# Nanobody mutations against a Sesamum pentatricopeptide repeat protein

The target is a pentatricopeptide repeat-containing protein from Sesamum, possibly a single domain of it.

Target sequence: MRELGLMRDLLSYNHVLGLYASDGRYKDAVATFDEMLKSLIKPDDSTFKSLGIILLKCGVPKNAIEKLELIRKEDTERGLQAWTSTLSSVIDMDDDVTDDDV

The site is largely helical. It includes a stretch of the target rich in small side chains (Ala82, Ser85, Thr86, Ser88, Ser89), the nonpolar Ala64, Leu68 and Ile71, the basic Lys67 and Arg78, and a loop from Gly59 to Pro61. The binder is a nanobody, numbered sequentially along its chain and not by an antibody scheme.

Starting sequence: QVQLVESGGGLVQAGGSLRLSCAASGSTSSILDMGWYRQAPGKQRDFLAVIIFEDLKIYADSVKGRFTISRDNAKNTAYLQMNSLKVEDTAVYYCAALLSSDSNPKYWGQGTQVTVSS

Co-folded model of the target and the binder:
């Protein structure tokens, strides 16, 4: 929330997350979601809609995404852990910059 | 803090089956998930499957129906059952684990070679 002194709220995080998802910047999207959680901004249905689109594009079947959402609706904390685990598993969060020119 | 050792790789004929094991040791009480990946020469590492908590299983579309992930929490060991193997499945297979802390990175094994011959 406090990067560069900017105030951030749920709508701002969801907007940025949607932009990263549409641009195919999945690492940035996951980092934005992590920042959102660390800033104690509670994600909403719109957040997980964007994250679900990312998982679909990364090859996770729709029925698995629906199961993740069912878990979240039943138990918010367990759902967040499952979503975070799935995102970090499918999206290469390796610290290596994958710019081939480096 | 956590070490992962893969085993069970080897040479198998196309259409065959193989079971990989990944034993975790060290500070294993906070392992949130264990997953399987593979890397063929000259290619990026591919996600295959992850098991979260006790029994939540997520598969990549590419292996759904052929591969099954499981976990024995008492042994801190994850398994990958691979059926109907194809030459295209030839790769080094890696196990990974994520702890339940907010921190990254994942812990990785050193890999086990799977070679599928036609």
């Amino acid at each position: 929330m406090r990067e560069l002194g900017l105030m951030r709220d749920l709508l701002s995080y969801n907007h940025v997350l949607g932009l990263y998802a549409s641009d195919g910047r999945y690492k940035d999207a996951v980092a934005t979601f992590d920042e959102m959680l660390k800033s104690l901004i509670k994600p909403d249905d719109s957040t997980f809609k964007s994250l679900g689109i990312i998982l679909l594009k990364c090859g996770v079947p729709k029925n698995a995404i629906e199961k993740l959402e069912l878990i979240r609706k039943e138990d918010t904390e367990r759902g967040l852990q499952a979503w975070t685990s799935t995102l970090s598993s499918v999206i290469d969060m390796d610290d290596d910059v994958t710019d081939d020119d480096v | 803090q956590v070490q992962l050792v893969e085993s069970g790789g080897g040479l198998v004929q196309a259409g065959g089956s193989l079971r990989l094991s990944c034993a975790a040791s060290g500070s294993t009480s906070s392992i949130l998930d264990m997953g399987w990946y593979r890397q063929a020469p000259g290619k990026q590492r591919d996600f295959l499957a992850v098991i979260i908590f006790e029994d939540l299983k997520i598969y990549a579309d590419s292996v759904k129906g052929r591969f099954t992930i499981s976990r024995d929490n008492a042994k801190n060991t994850a398994y990958l059952q691979m059926n109907s193997l194809k030459v295209e499945d030839t790769a080094v297979y890696y196990c990974a684990a994520l702890l339940s802390s907010d921190s990254n990175p994942k812990y990785w094994g050193q890999g086990t070679q799977v070679t599928v011959s036609s």

The starting binder lays its CDR2 residues Ile52, Phe53, Leu56 and Ile58 against the target helices. Its framework residues Tyr37 and Phe47 rest on target Ser89, and Asp33 in CDR1 hydrogen-bonds to target Ser85.

All structures and binding outcomes here come from computation, not experiment. Each candidate carries mutations in the binder and is compared with the reference, the best design up to that point.

## Asparagine in place of Val50, tyrosine in place of Asp102

Predicted binding is reduced. In CDR2, Val50 packs against target Ser89, whereas Asn50 hydrogen-bonds to it and to Ser85. Tyr102 in CDR3 only grazes target Thr84, and binder Lys106 gains a hydrogen bond to the target's Ser88 backbone. The new bonds may not repay the cost of burying an amide, though the two mutations cannot be separated.

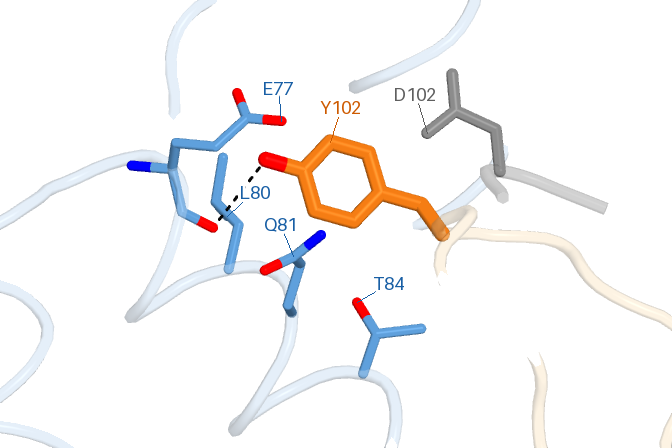
Tyrosine in place of Asp102 near target Gln81 and Thr84, with the old binder laid onto the new pose, the old side chain gray, the new one orange and target residues blue. Each close-up shows one of several predicted models, with close polar atoms joined by dashes; a bond that most other predictions lack is treated as absent in the text.

## Aspartate in place of Ser29, threonine in place of Lys57, threonine in place of Pro105

This candidate is predicted to be advantageous and becomes the reference. None of the three positions, one in each CDR, holds a steady target contact before or after. Binder Asp61 gains packing against target Gly59, but the contacts otherwise leave the improvement unexplained.

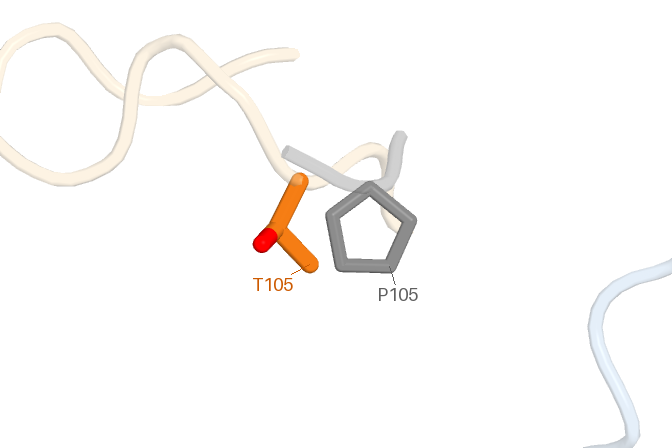
Threonine in place of Pro105, with no target residue close enough to draw.

## Leucine in place of Ile58, arginine in place of Tyr59

Computed binding goes down sharply. In CDR2, Ile58 packs against target Val60 and Ala64, while Leu58 keeps only Ala64. Tyr59 brushes the target loop from Gly59 to Pro61, and Arg59 also loses touch with Val60. Either mutation could loosen this edge of the interface.

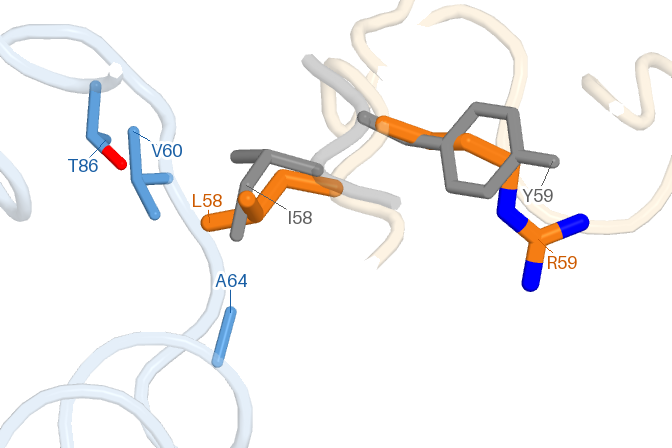
Leucine in place of Ile58 and arginine in place of Tyr59, with target Val60, Ala64 and Thr86.

## Isoleucine in place of Val50, tyrosine in place of Asp55, isoleucine in place of Tyr59

The combination is predicted to be damaging. Ile50 is larger than valine yet only skims target Ser85 and Ser89, suggesting a poorer fit. Tyr55 lies loosely by target Ile71 and Arg78, removing a negative charge near the arginine, and Ile59 loses the light contact with target Val60. Binder Ile58 gains packing on target Leu68, apparently too little to compensate.

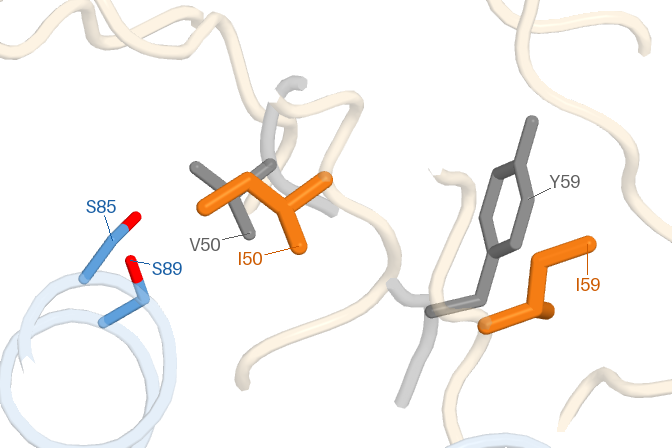
Isoleucine in place of both Val50 and Tyr59, with target Ser85 and Ser89.

## Tyrosine in place of Phe53, glutamate in place of Asp55, serine in place of Asn104

Predicted binding is greatly reduced. Phe53 packs against target Arg78, Gln81 and Ala82. Tyr53 keeps the packing on Arg78 and Ala82 and hydrogen-bonds to Gln81 and the Arg78 backbone. Glu55 turns a light contact with that arginine into a salt bridge, while Ser104 in CDR3 loses faint contacts with target Asp34 and Lys38. These mostly richer contacts do not explain the loss.

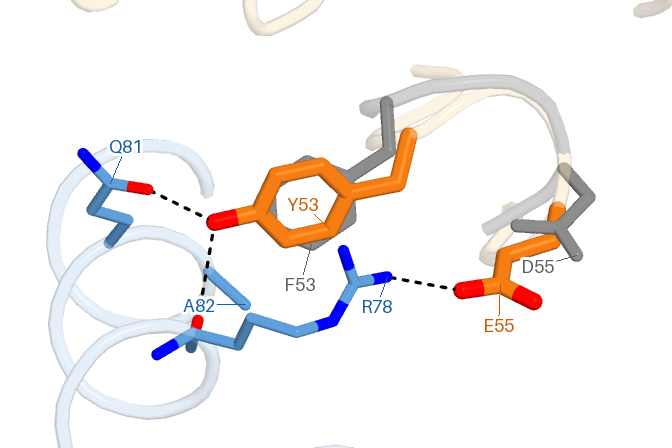
Tyrosine in place of Phe53 and glutamate in place of Asp55, with target Arg78, Gln81 and Ala82.

## Leucine in place of Asp33, threonine in place of Ile52

The pair is predicted to be severely damaging. Both original residues engage target Ser85, Asp33 by a hydrogen bond and Ile52 by packing. The candidate adopts a different pose, with Leu33 against target Leu37 and Leu40 and Thr52 just reaching target Leu80. Changing both partners of Ser85 plausibly unseats the binder.

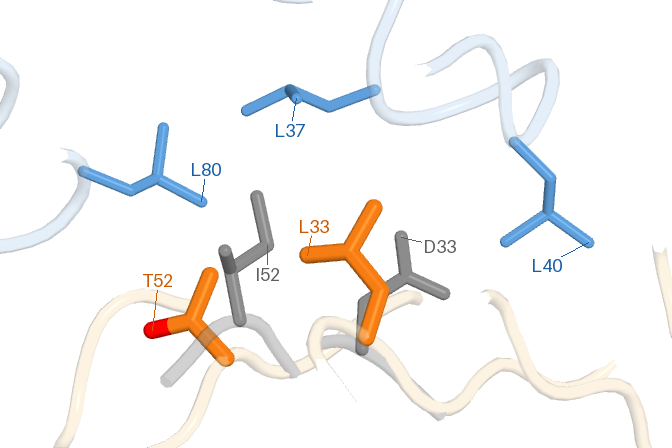
Leucine in place of Asp33 and threonine in place of Ile52, with target Leu37, Leu40 and Leu80 and the old binder laid onto the new pose.

## Asparagine in place of Ile52, glutamine in place of Leu56

Computed binding goes down steeply. Ile52 packs against target Ser85, and Leu56 against target Lys67 and Ile71, but the two amides make only glancing contacts there. Binder Phe47 and Phe53 also lose packing, despite a new salt bridge from binder Glu54 to target Arg78. This surface appears to prefer nonpolar side chains at one or both positions.

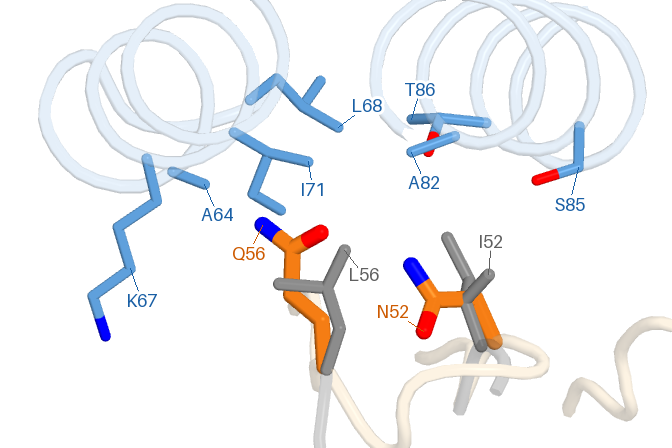
Asparagine in place of Ile52 and glutamine in place of Leu56, with target Lys67, Ile71, Ala82 and Ser85.

## Arginine in place of Tyr59

On its own, this mutation greatly reduces predicted binding. Arg59 gives up the tyrosine's light contacts with the target loop, the pose shifts, and binder Asp61 loses its backbone hydrogen bond to target Gly59. The tyrosine may therefore help hold this edge in position. Arginine alone could also account for the earlier loss alongside Leu58.

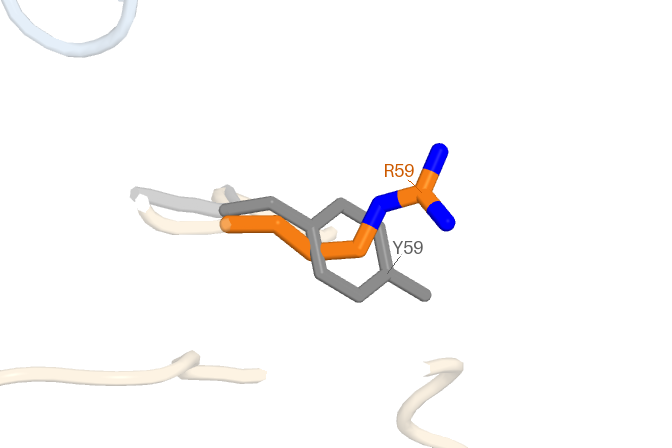
Arginine in place of Tyr59, with the old binder laid onto the new pose and no target residue close enough to draw.

## Tyrosine in place of Ile52, isoleucine in place of Phe53

This candidate is predicted to be highly damaging. Ile52 and Phe53 together cover target Arg78, Gln81, Ala82 and Ser85. With the aliphatic and aromatic positions exchanged, no reliable binding pose emerges. Crowding at position 52 and lost coverage at 53 are both possible causes.

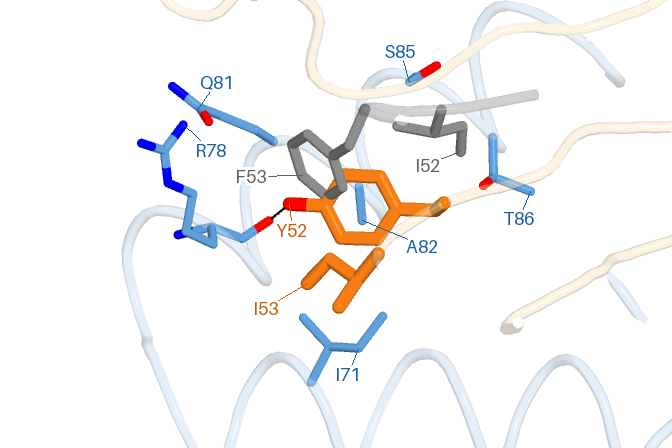
Tyrosine in place of Ile52 and isoleucine in place of Phe53, with target Arg78, Gln81, Ala82 and Ser85.

## Asparagine in place of Asp33

Predicted binding is improved, and the mutation is carried forward. Asp33 hydrogen-bonds to target Ser85, while Asn33 reaches both Ser85 and Ser89. Binder Leu98 and Lys106 gain packing on those serines, respectively. Asparagine is similar in size but neutral, so it probably costs less to bury against an uncharged surface.

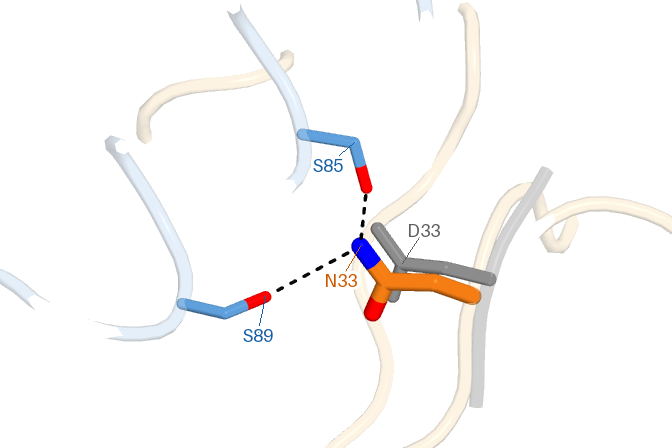
Asparagine in place of Asp33, with target Ser85 and Ser89.

## Tryptophan in place of Leu32, tyrosine in place of Ile52, arginine in place of Thr57

Computed binding goes down by a wide margin. In the reference, Leu32 of CDR1 and Ile52 pack against target Ser85, Ile52 also meets target Thr86, and the Thr57 backbone hydrogen-bonds to target Lys67. The three larger residues yield no dependable pose. Both candidates with Tyr52 share this result, which suggests limited room there without isolating the cause.

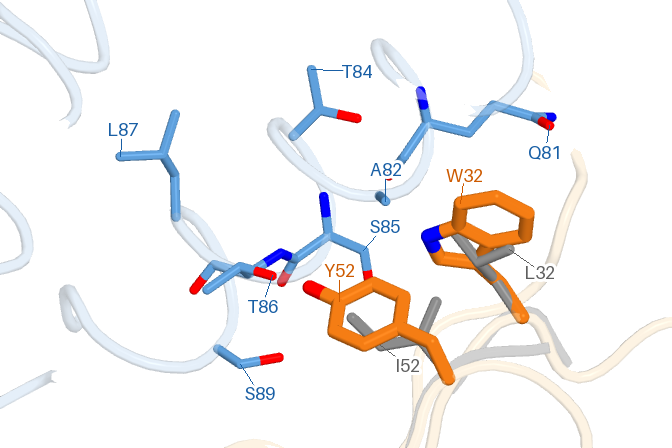
Tryptophan in place of Leu32 and tyrosine in place of Ile52, laid onto the earlier pose near target Ser85 and Thr86.

## Phenylalanine in place of Leu56, valine in place of Leu98

Predicted binding is much reduced. Phe56 keeps target Lys67 but trades Ile71 for Leu68. In CDR3, the shorter Val98 loses the leucine's packing on target Ser85 and only grazes Ser88. The pose shifts, breaking the backbone hydrogen bonds from binder Thr57 and Asp61. Either change in size could be responsible.

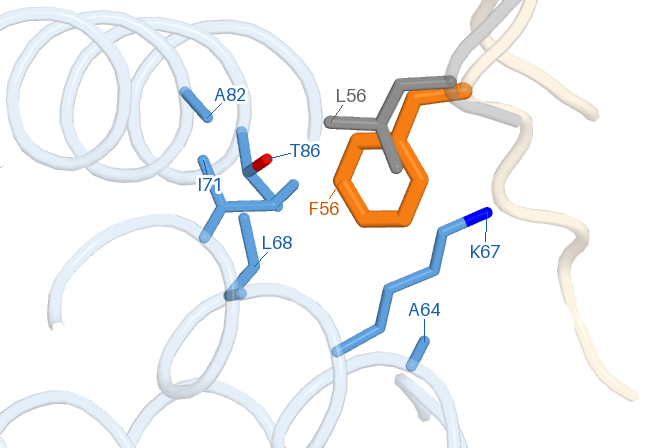
Phenylalanine in place of Leu56, with target Lys67, Leu68 and Ile71.

## Aspartate in place of Leu56

The mutation is predicted to be damaging. Asp56 forms a salt bridge with target Arg78 but gives up the packing on target Lys67 and Ile71, and binder Ile52 loses its packing on target Ser85. Nonpolar contact seems worth more here than a charge pair.

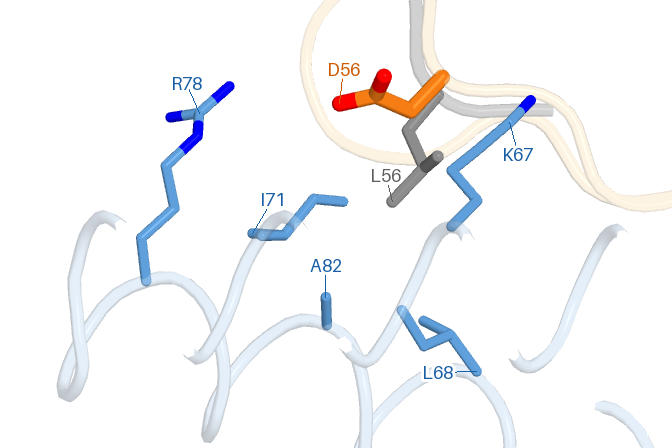
Aspartate in place of Leu56, with target Lys67, Ile71 and Arg78.

## Isoleucine in place of Leu56

This mutation is predicted to be tolerated, with essentially no change, and the reference stands. Ile56 keeps target Ile71 but releases Lys67. Binder Ile52 gains target Ala82 and binder Asp55 forms a salt bridge with target Arg78, while binder Leu98 loses its packing on target Ser85. The gains and losses appear to balance.

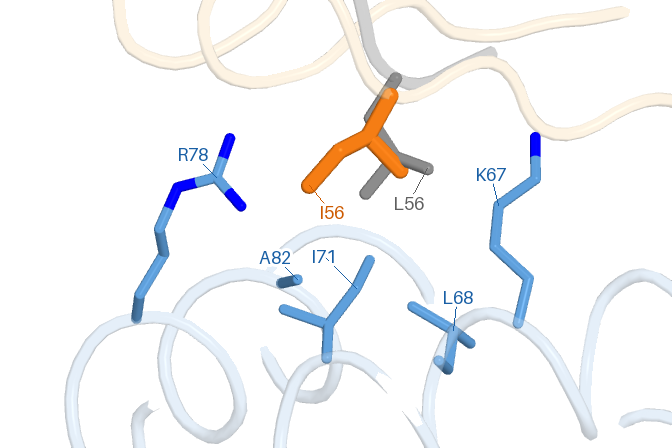
Isoleucine in place of Leu56, with target Lys67, Ile71, Arg78 and Ala82.

## Alanine in place of Asn33, isoleucine in place of Leu56

Computed binding goes up, and both mutations enter the reference. Ala33 only brushes target Ser85, forfeiting the asparagine's hydrogen bonds. Ile56 again packs on target Ile71, with the same gains at binder Ile52 and Asp55. Since isoleucine alone makes little difference, the benefit likely comes from alanine, perhaps in concert with it. A small side chain may let the helix sit close without burying a polar group.

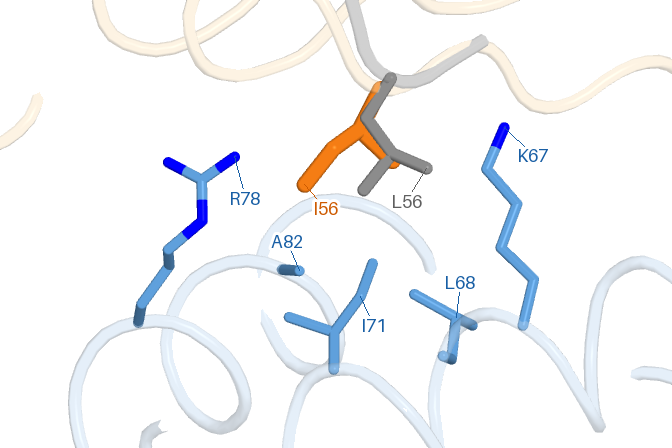
Isoleucine in place of Leu56, with target Lys67, Leu68, Ile71 and Arg78.

## Arginine in place of Lys106, arginine in place of Tyr107

Predicted binding is about unchanged, so neither CDR3 mutation is kept. Lys106 hydrogen-bonds to the target's Ser88 backbone, whereas Arg106 bonds to the Ser89 backbone and forms a salt bridge with target Asp92. Arg107 loses the tyrosine's faint contact with target Val102. The added charge pair may be too exposed to contribute much.

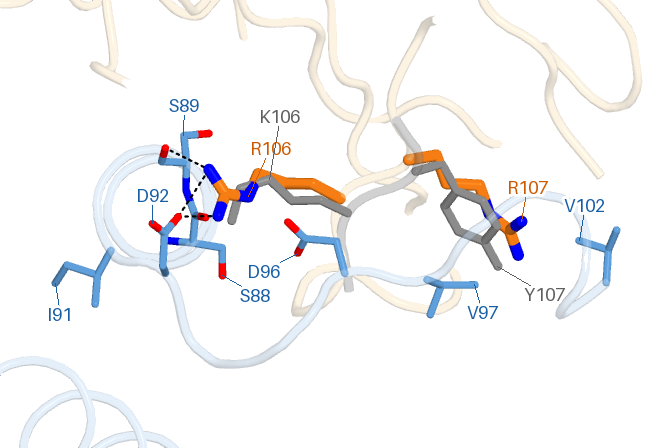
Arginine in place of both Lys106 and Tyr107, with target Ser88, Ser89, Asp92 and Val102.

## Glutamine in place of Ala33, glutamate in place of Tyr59

Together these are predicted to be damaging. Gln33 restores hydrogen bonds to target Ser85 and Ser89, but binder Leu98 loses its packing on Ser85. Glu59 keeps a light contact with target Pro61 and loses Val60. Added bulk at position 33, the missing tyrosine, or both could underlie the decline.

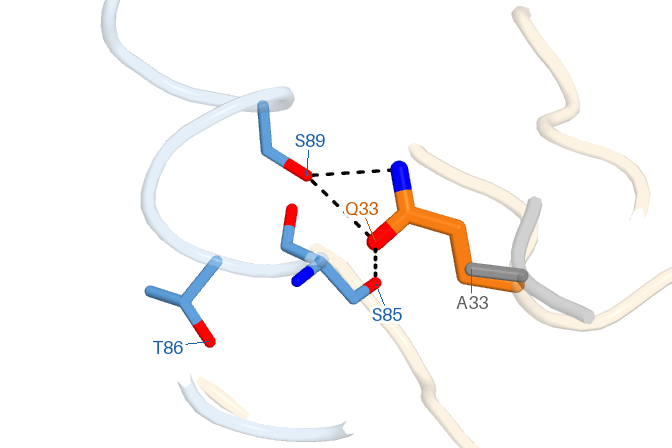
Glutamine in place of Ala33, with target Ser85, Thr86 and Ser89.

## The final design and the target's preferences

The best design is the candidate that introduces Ala33 with Ile56, and it also inherits Asp29, Thr57 and Thr105. Its predicted binding is greatly improved over the start, and its interface is modelled with confidence.

Final sequence: QVQLVESGGGLVQAGGSLRLSCAASGSTDSILAMGWYRQAPGKQRDFLAVIIFEDITIYADSVKGRFTISRDNAKNTAYLQMNSLKVEDTAVYYCAALLSSDSNTKYWGQGTQVTVSS

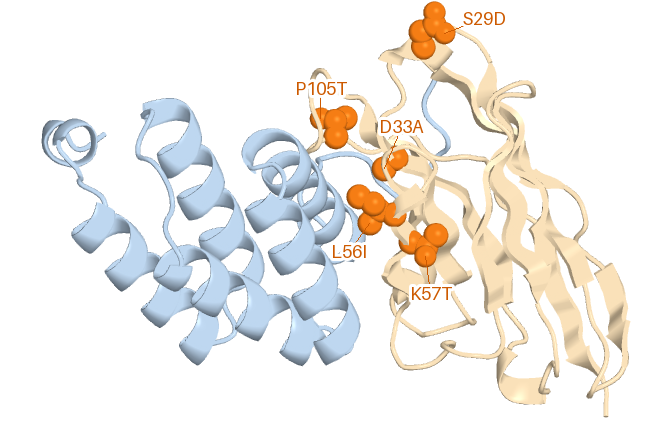
The final complex, with the target pale blue, the binder pale orange and side chains that differ from the start as orange spheres.

The predictions favor close nonpolar packing along the target helices. Binder Tyr37, Phe47 and Val50 cover target Ser89, Ile52 and Leu98 meet target Ser85, Phe53 lies on target Arg78 and Gln81, and Ile58 rests on target Ala64, Leu68 and Thr86. Binder position 56 suits leucine or isoleucine against target Ile71. Position 33 does best small and uncharged, and position 59 as tyrosine.

Polar contacts surround this core. Binder Asp55 pairs with target Arg78, the backbones of binder Thr57 and Asp61 bond to target Lys67 and Gly59, and binder Ser103, Asn104 and Lys106 bond to target Ser88.

The predictions argue against aspartate at binder position 56 and arginine at 59. They also disfavor polar or aromatic replacements for Ile52, although those are tested only in combination. An extra hydrogen bond or salt bridge does not reliably raise predicted binding, especially when it displaces packing.